The target is a recombinase family protein from Alphaproteobacteria.

Target sequence: MIIGVARTSTLEQVAGLEAQVRQLEEYGCERVYQEQVSSVGERVKLEEALGSLRADDKLVVTKLDRLARSVQHLGQIIDRVNSAGASLVILDMGGTAVDTSNATGKLILNVMSSVSQFEREMMLERQT

Starting binder sequence: QNELLAGFSPKARKAIIKALRKIADLLPELPAVDPGDEDEEERINQEVFEALAELAKIIIKNQ

Co-folded model of the target and the binder:
Amino acid sequence: MIIGVARTSTLEQVAGLEAQVRQLEEYGCERVYQEQVSSVGERVKLEEALGSLRADDKLVVTKLDRLARSVQHLGQIIDRVNSAGASLVILDMGGTAVDTSNATGKLILNVMSSVSQFEREMMLERQT
Amino acid sequence: QNELLAGFSPKARKAIIKALRKIADLLPELPAVDPGDEDEEERINQEVFEALAELAKIIIKNQ
Repeated sequence: MIIGVARTSTLEQVAGLEAQVRQLEEYGCERVYQEQVSSVGERVKLEEALGSLRADDKLVVTKLDRLARSVQHLGQIIDRVNSAGASLVILDMGGTAVDTSNATGKLILNVMSSVSQFEREMMLERQT
Repeated sequence: QNELLAGFSPKARKAIIKALRKIADLLPELPAVDPGDEDEEERINQEVFEALAELAKIIIKNQ
């Protein structure tokens, strides 16, 4: 299944969320989880989307900041996508699409995972 | 490892290293942000996401 996730802040008009949903549907998302929450707010719909993932599913977002609030959060999401046997699609990353089911997208996924792990290690070192 | 750089031209390698260095400079700032300074934390995370996007663009364009 191709599953979309859309988010706008509570300060934005609903039209921005509708535009994201249209982009996700045009890509081929069969289900779109959408929410209007701040970047630091509870991501109830994102959690529902992640909990629904099965092997060979695709989780699709328009931009990286619609998915994750931070590098740490991104790493947690990537871990859950990988654990489900799913892949991640970002429609606009630097002006182009990334699909982690192909070789180039997988390379980019590994870079993002490494960056998240490096941040986590730096956070742990400062606690000691 | 150096496997990331394999198969890229010297020009593309230089651009990749530059993007990685920017990320490496930004990441240590996150643990140093004062607790509750959400604007500064968000700014730094946005800069990391922008650097990751630039890195992805270089990889896609030159592979």

All structures and binding effects described here are computed predictions, and none has been measured.

## Candidate 1: A32S and N45D

With mutations A32S and N45D, predicted binding weakens relative to the starting design. In that design, binder Ala32 grazes target Arg126, while Asn45 rests against target Ser70 and hydrogen-bonds to the Val71 backbone. The mutations add a hydroxyl and a negative charge, but the variant cannot be placed reliably, so neither can be singled out. The starting design remains the current lead.

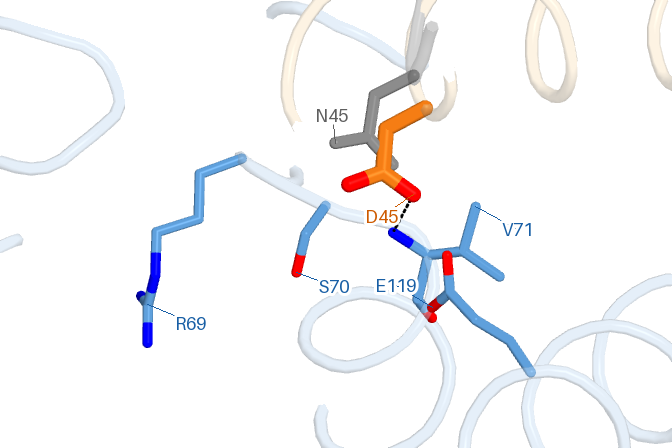
N45D near target Arg69, Ser70, Val71 and Glu119, with the old side chain gray, the new one orange and target residues blue. Throughout, dashed lines are the polar contacts of just the one model drawn; the discussion ignores those that don't recur across predictions.

## Candidate 2: L4I and A53P

After L4I and A53P, predicted binding is sharply reduced. In the lead, binder Leu4 touches target Leu107, and Ala53 touches target Met93. The variant has no dependable pose. Proline lacks the backbone NH that a helix needs, so it may disrupt the binder's third helix, though L4I could also contribute.

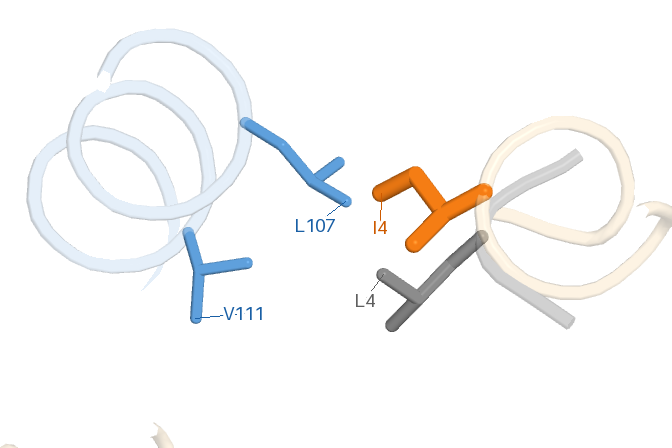
L4I beside target Leu107 and Val111, with the variant laid onto the earlier design's pose.

## Candidate 3: E42R and I59Y

The E42R and I59Y mutant looks like a large step backward in predicted binding. Binder Glu42 only brushes target Ser39, whereas Ile59 lies against the hydrophobic target residues Leu107 and Ile108. Tyrosine may be too bulky or polar there, but with no trustworthy pose and a charge reversal alongside it, the cause stays open.

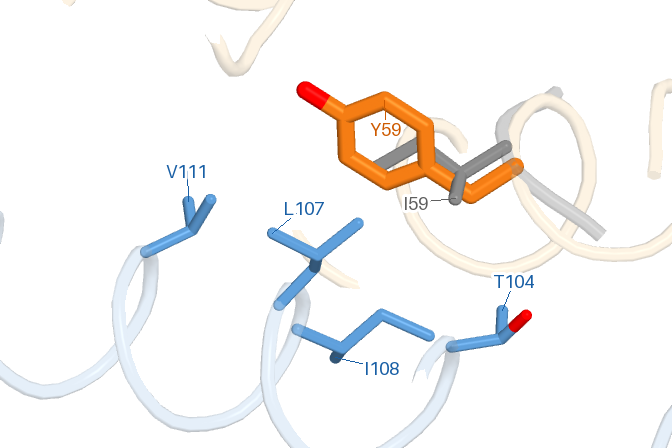
I59Y with target Thr104, Leu107, Ile108 and Val111.

## Candidate 4: E41L and N45D

Together, E41L and N45D help predicted binding. Binder Glu41 has no lasting contact, while Leu41 just reaches target Arg126. Asp45 keeps the contact with target Ser70 and the hydrogen bond to the Val71 backbone, and also lies against Val71 and Glu119, despite sharing the latter's charge.

The surrounding contacts shift too. Binder Gln46 gains a hydrogen bond to the target's Arg69 backbone and Leu30 gains target Met122 and Met123, while binder Leu27, Pro28 and Pro31 lose contact at target Val115, Met122 and Met123, respectively. Removing Glu41's charge may make Asp45, a helical turn away, easier to accommodate, but neither mutation is isolated. Both carry forward in the new lead.

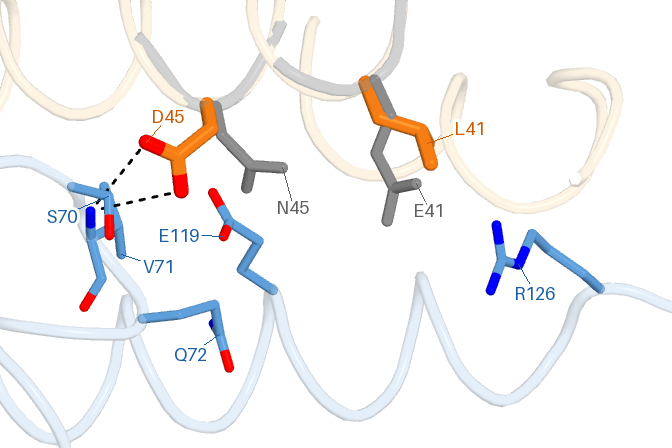
N45D and E41L with target Ser70, Val71, Gln72, Glu119 and Arg126, the old binder laid onto the new pose.

## Candidate 5: L4I and I59L

L4I with I59L is a large predicted regression from the current lead. Binder Ile4 still touches target Leu107, and Leu59 keeps target Ile108 while adding Leu107. These contacts do not explain the loss. Leucine and isoleucine differ only in branching, a reminder that conservative swaps are not necessarily harmless.

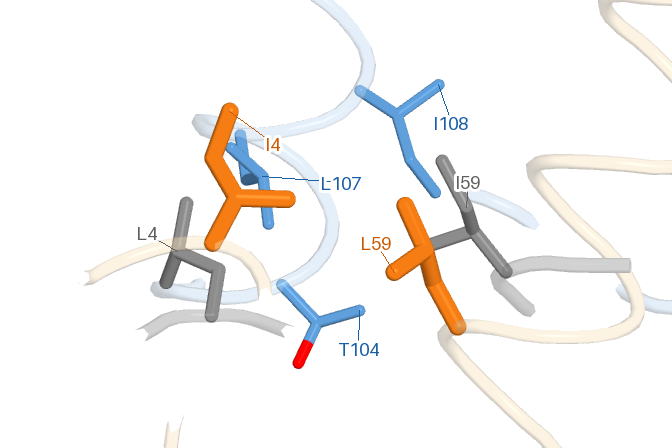
I59L and L4I with target Thr104, Leu107 and Ile108.

## Candidate 6: I23F and A56F

Predicted engagement of the target by the I23F and A56F variant falls steeply. In the lead, binder Ile23 meets target Val115 and Ala56 meets target Met93. No reliable pose emerges with phenylalanine at both sites. The rings suit the hydrophobic surface chemically, but one or both may be too large, particularly in place of a small alanine.

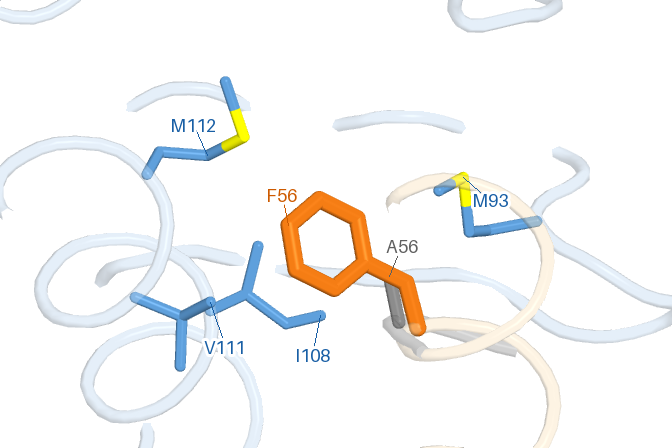
A56F with target Met93, Ile108, Val111 and Met112.

## Candidate 7: P28W

With P28W alone, predicted binding improves relative to the current lead. Binder Pro28, in the second helix, makes only glancing contact with target Met122. Trp28 lies against both Met122 and Phe118. Its broad ring probably covers hydrophobic surface that proline cannot reach, and removing proline may also steady the helix. P28W joins the lead.

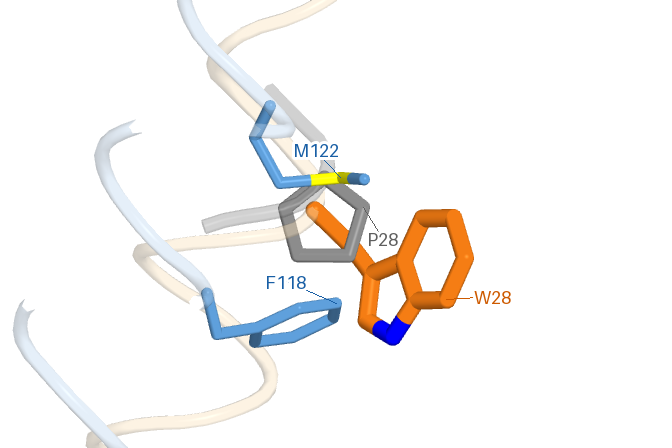
P28W beside target Phe118 and Met122.

## Candidate 8: W28F and L52M

After W28F and L52M, predicted binding is about unchanged. Binder Phe28 retains tryptophan's contacts with target Phe118 and Met122. Met52 keeps target Met112 and Val115 and extends to Leu74, while binder Ala56 picks up target Ile108. Both sites seem to tolerate a similar hydrophobic side chain, although opposing effects could cancel. The lead keeps Trp28 and Leu52.

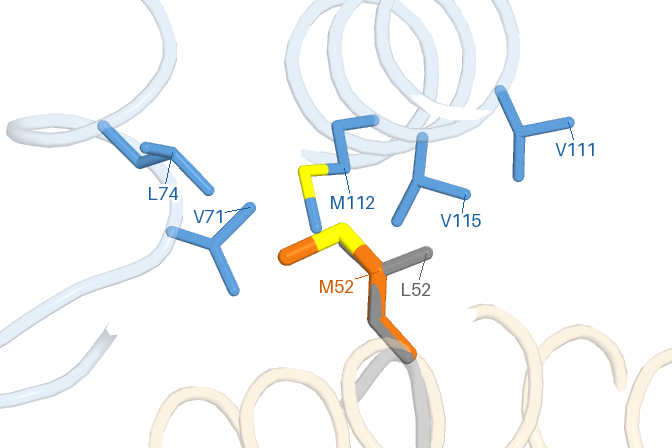
L52M with target Val71, Leu74, Val111, Met112 and Val115.

## Candidate 9: P31L and L41G

The P31L and L41G mutant looks like a major setback for predicted binding. Binder Pro31 touches target Met122, and Leu31 adds Met123 and Arg126, including a backbone hydrogen bond to the arginine. Gly41, however, gives up leucine's contact with Arg126, and glycine tends to loosen helices.

Other contacts form, including a hydrogen bond from binder Glu42 to target Ser39, but binder Trp28 loses target Phe118, Leu30 loses Met122, and Asp45 loses its side-on contact with Val71. Either mutation could drive this unfavorable trade.

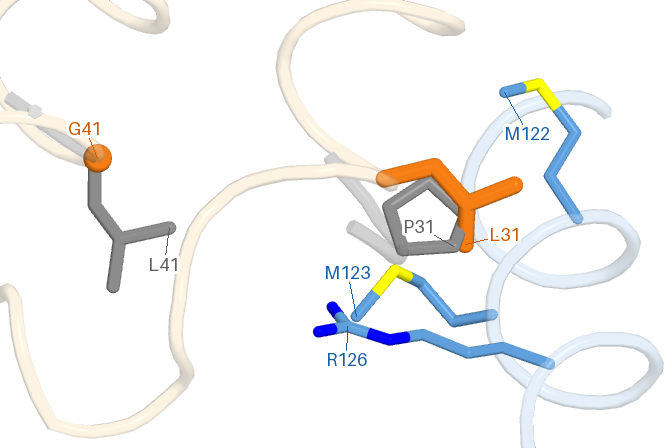
P31L and L41G with target Met122, Met123 and Arg126, the old binder laid onto the new pose.

## Candidate 10: P31M

P31M by itself hurts predicted binding badly. Binder Met31 keeps proline's contact with target Met122 and adds Arg126, with a backbone hydrogen bond. Despite a few gains elsewhere, binder Trp28 again loses target Phe118 and Leu30 loses Met122. Proline may shape this end of the second helix so that its neighbors sit well.

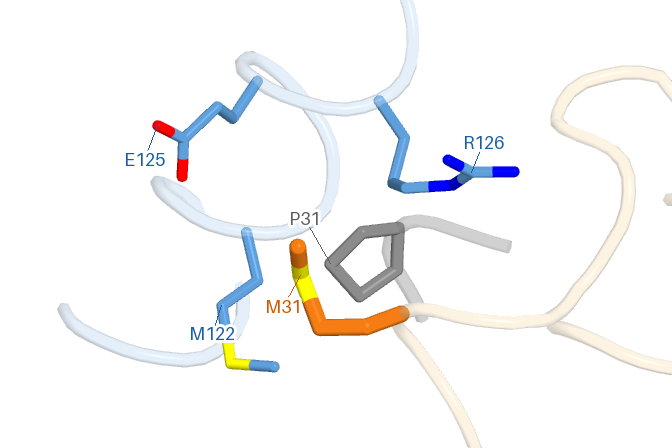
P31M beside target Met122, Glu125 and Arg126.

## Candidate 11: L27I and L52V

L27I with L52V is a steep predicted regression from the current lead. Binder Leu27 lies against target Phe118 and Glu119, and Leu52 against target Met112 and Val115. The variant has no credible pose. Both replacements branch next to the backbone, which suits helices less well, and valine also has a shorter reach. Either could spoil the fit.

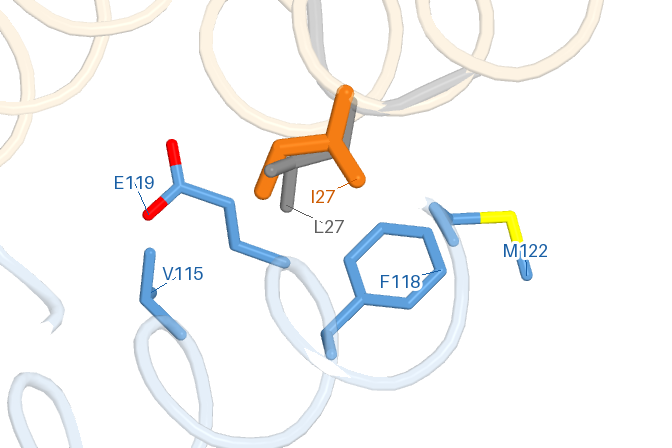
L27I with target Val115, Phe118, Glu119 and Met122.

## Candidate 12: P31A

Predicted engagement of the target by the P31A variant wanes. Binder Ala31 forms a backbone hydrogen bond to target Arg126 but drops the Met122 contact, and binder Trp28 once more loses target Phe118. New contacts from binder Leu52 and Ala56 do not compensate. Since small and large replacements share the Phe118 loss, proline's backbone constraint is a likelier explanation than size alone.

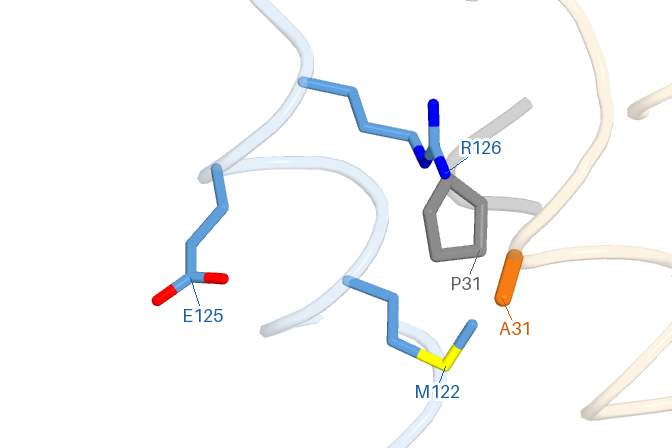
P31A beside target Met122, Glu125 and Arg126.

## Candidate 13: L55M and Q63R

With L55M and Q63R, predicted binding weakens relative to the current lead. Binder Met55 makes fuller contact with target Val111 than leucine does, and the terminal Arg63 touches target Thr104 just as glutamine does. The contacts offer no clear reason for the decline, and neither mutation is kept.

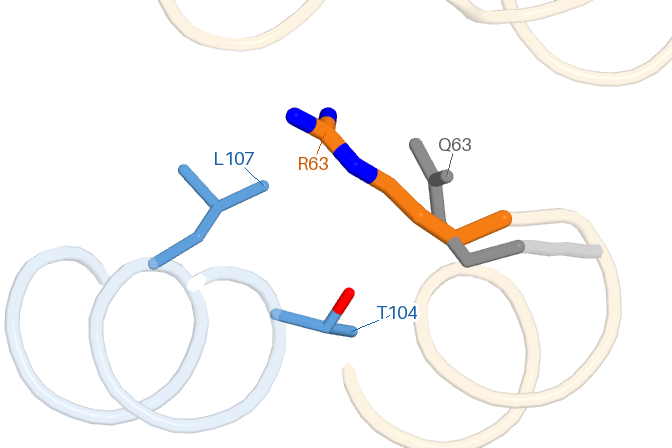
Q63R beside target Thr104 and Leu107.

## Candidate 14: L41A

After L41A, predicted binding is greatly reduced. Binder Leu41 rests against target Arg126, which alanine cannot reach. Contacts shift farther away as well, with binder Lys57 losing target Met93 and Ile60 losing Val98, among other changes. Alanine favors helices, so the likely cause is the missing side chain, which can lie along arginine's hydrocarbon stem. Glutamate and glycine also lack a steady contact here.

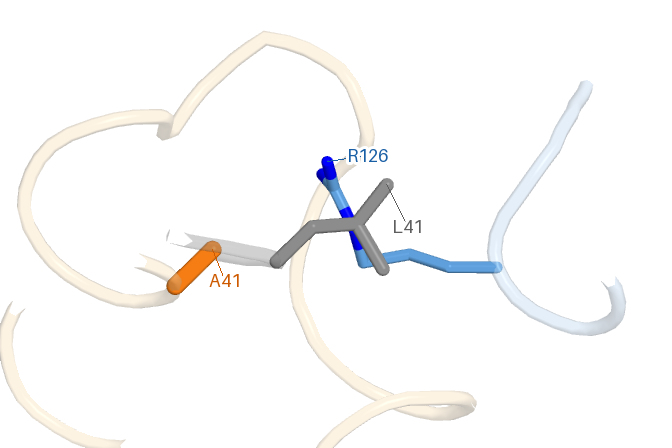
L41A beside target Arg126.

## Candidate 15: F49S

The F49S mutant looks like a long step backward in predicted binding. Binder Phe49 nestles among target Leu64, Ala68, Ser70 and Val71. With serine, the binder has no dependable placement. A small polar side chain presumably leaves this largely hydrophobic site unfilled, suggesting that the ring is an anchor.

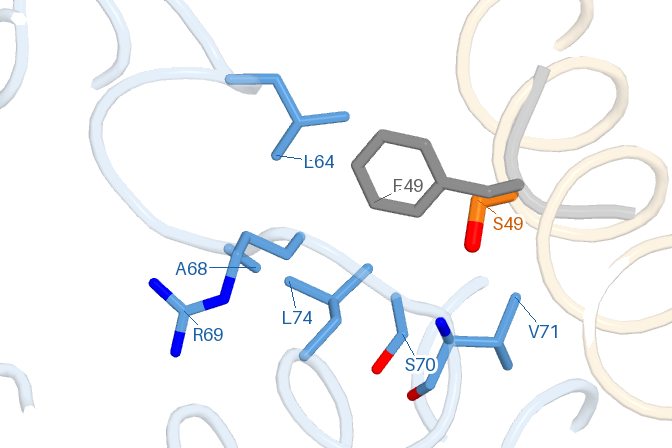
F49S with target Leu64, Ala68, Arg69, Ser70, Val71 and Leu74, the variant laid onto the earlier design's pose.

## Candidate 16: L4W and D34P

L4W with D34P helps predicted binding. Binder Trp4 keeps the contact with target Leu107 and offers it a broader surface. In the binder's loop, Asp34 has no persistent contact, while Pro34 lightly touches target Arg126 and may stiffen the loop. The gain cannot be assigned to either mutation, and both enter the lead.

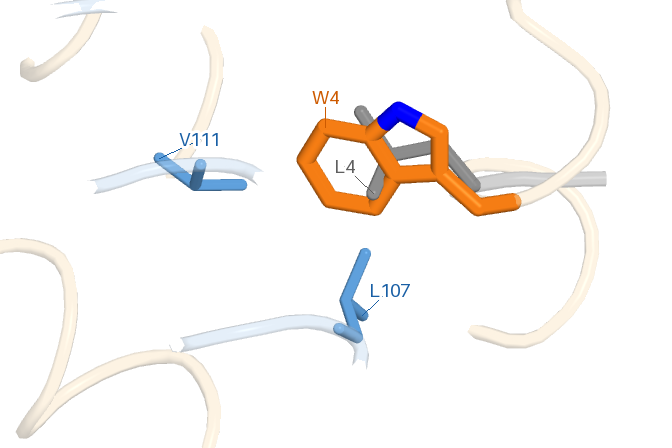
L4W beside target Leu107 and Val111.

## What the target wants

Candidate 16 is the best design overall, with a confidently modelled interface and far better predicted binding than the start. It carries L4W, P28W, D34P, E41L and N45D.

Final binder sequence: QNEWLAGFSPKARKAIIKALRKIADLLWELPAVPPGDEDELERIDQEVFEALAELAKIIIKNQ

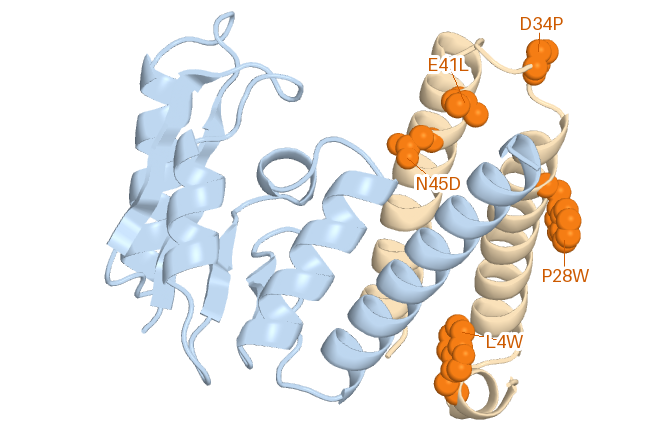
The whole final complex, with the target pale blue, the binder pale orange and side chains that differ from the start as orange spheres.

The predictions favor well-fitted hydrophobic side chains along the target's helices. The clearest cases are binder Phe49 by target Leu64 and Val71, an aromatic ring at binder position 28 against target Phe118 and Met122, and binder Leu41 reaching target Arg126. Binder Pro31 is preferred to every replacement tried.

With less direct support, they favor keeping binder Trp4 on target Leu107, Ile23 and Leu27 along target Val115 to Glu119, leucine or methionine at binder position 52 by target Met112, small Ala56 by target Met93, and Ile59 and Ile60 by target Ile108. Polar binder residues complete the interface, with Asp45, Gln46 and Lys61 hydrogen-bonding to the target backbone at Val71, Arg69 and Gly94.

The predictions argue against shrinking binder positions 41 or 49, and against giving up Pro31 for an extra hydrogen bond. Paired mutations also suggest caution with proline inside the third helix, bulky rings at positions 23, 56 and 59, and altered branching at positions 4, 27, 52 and 59.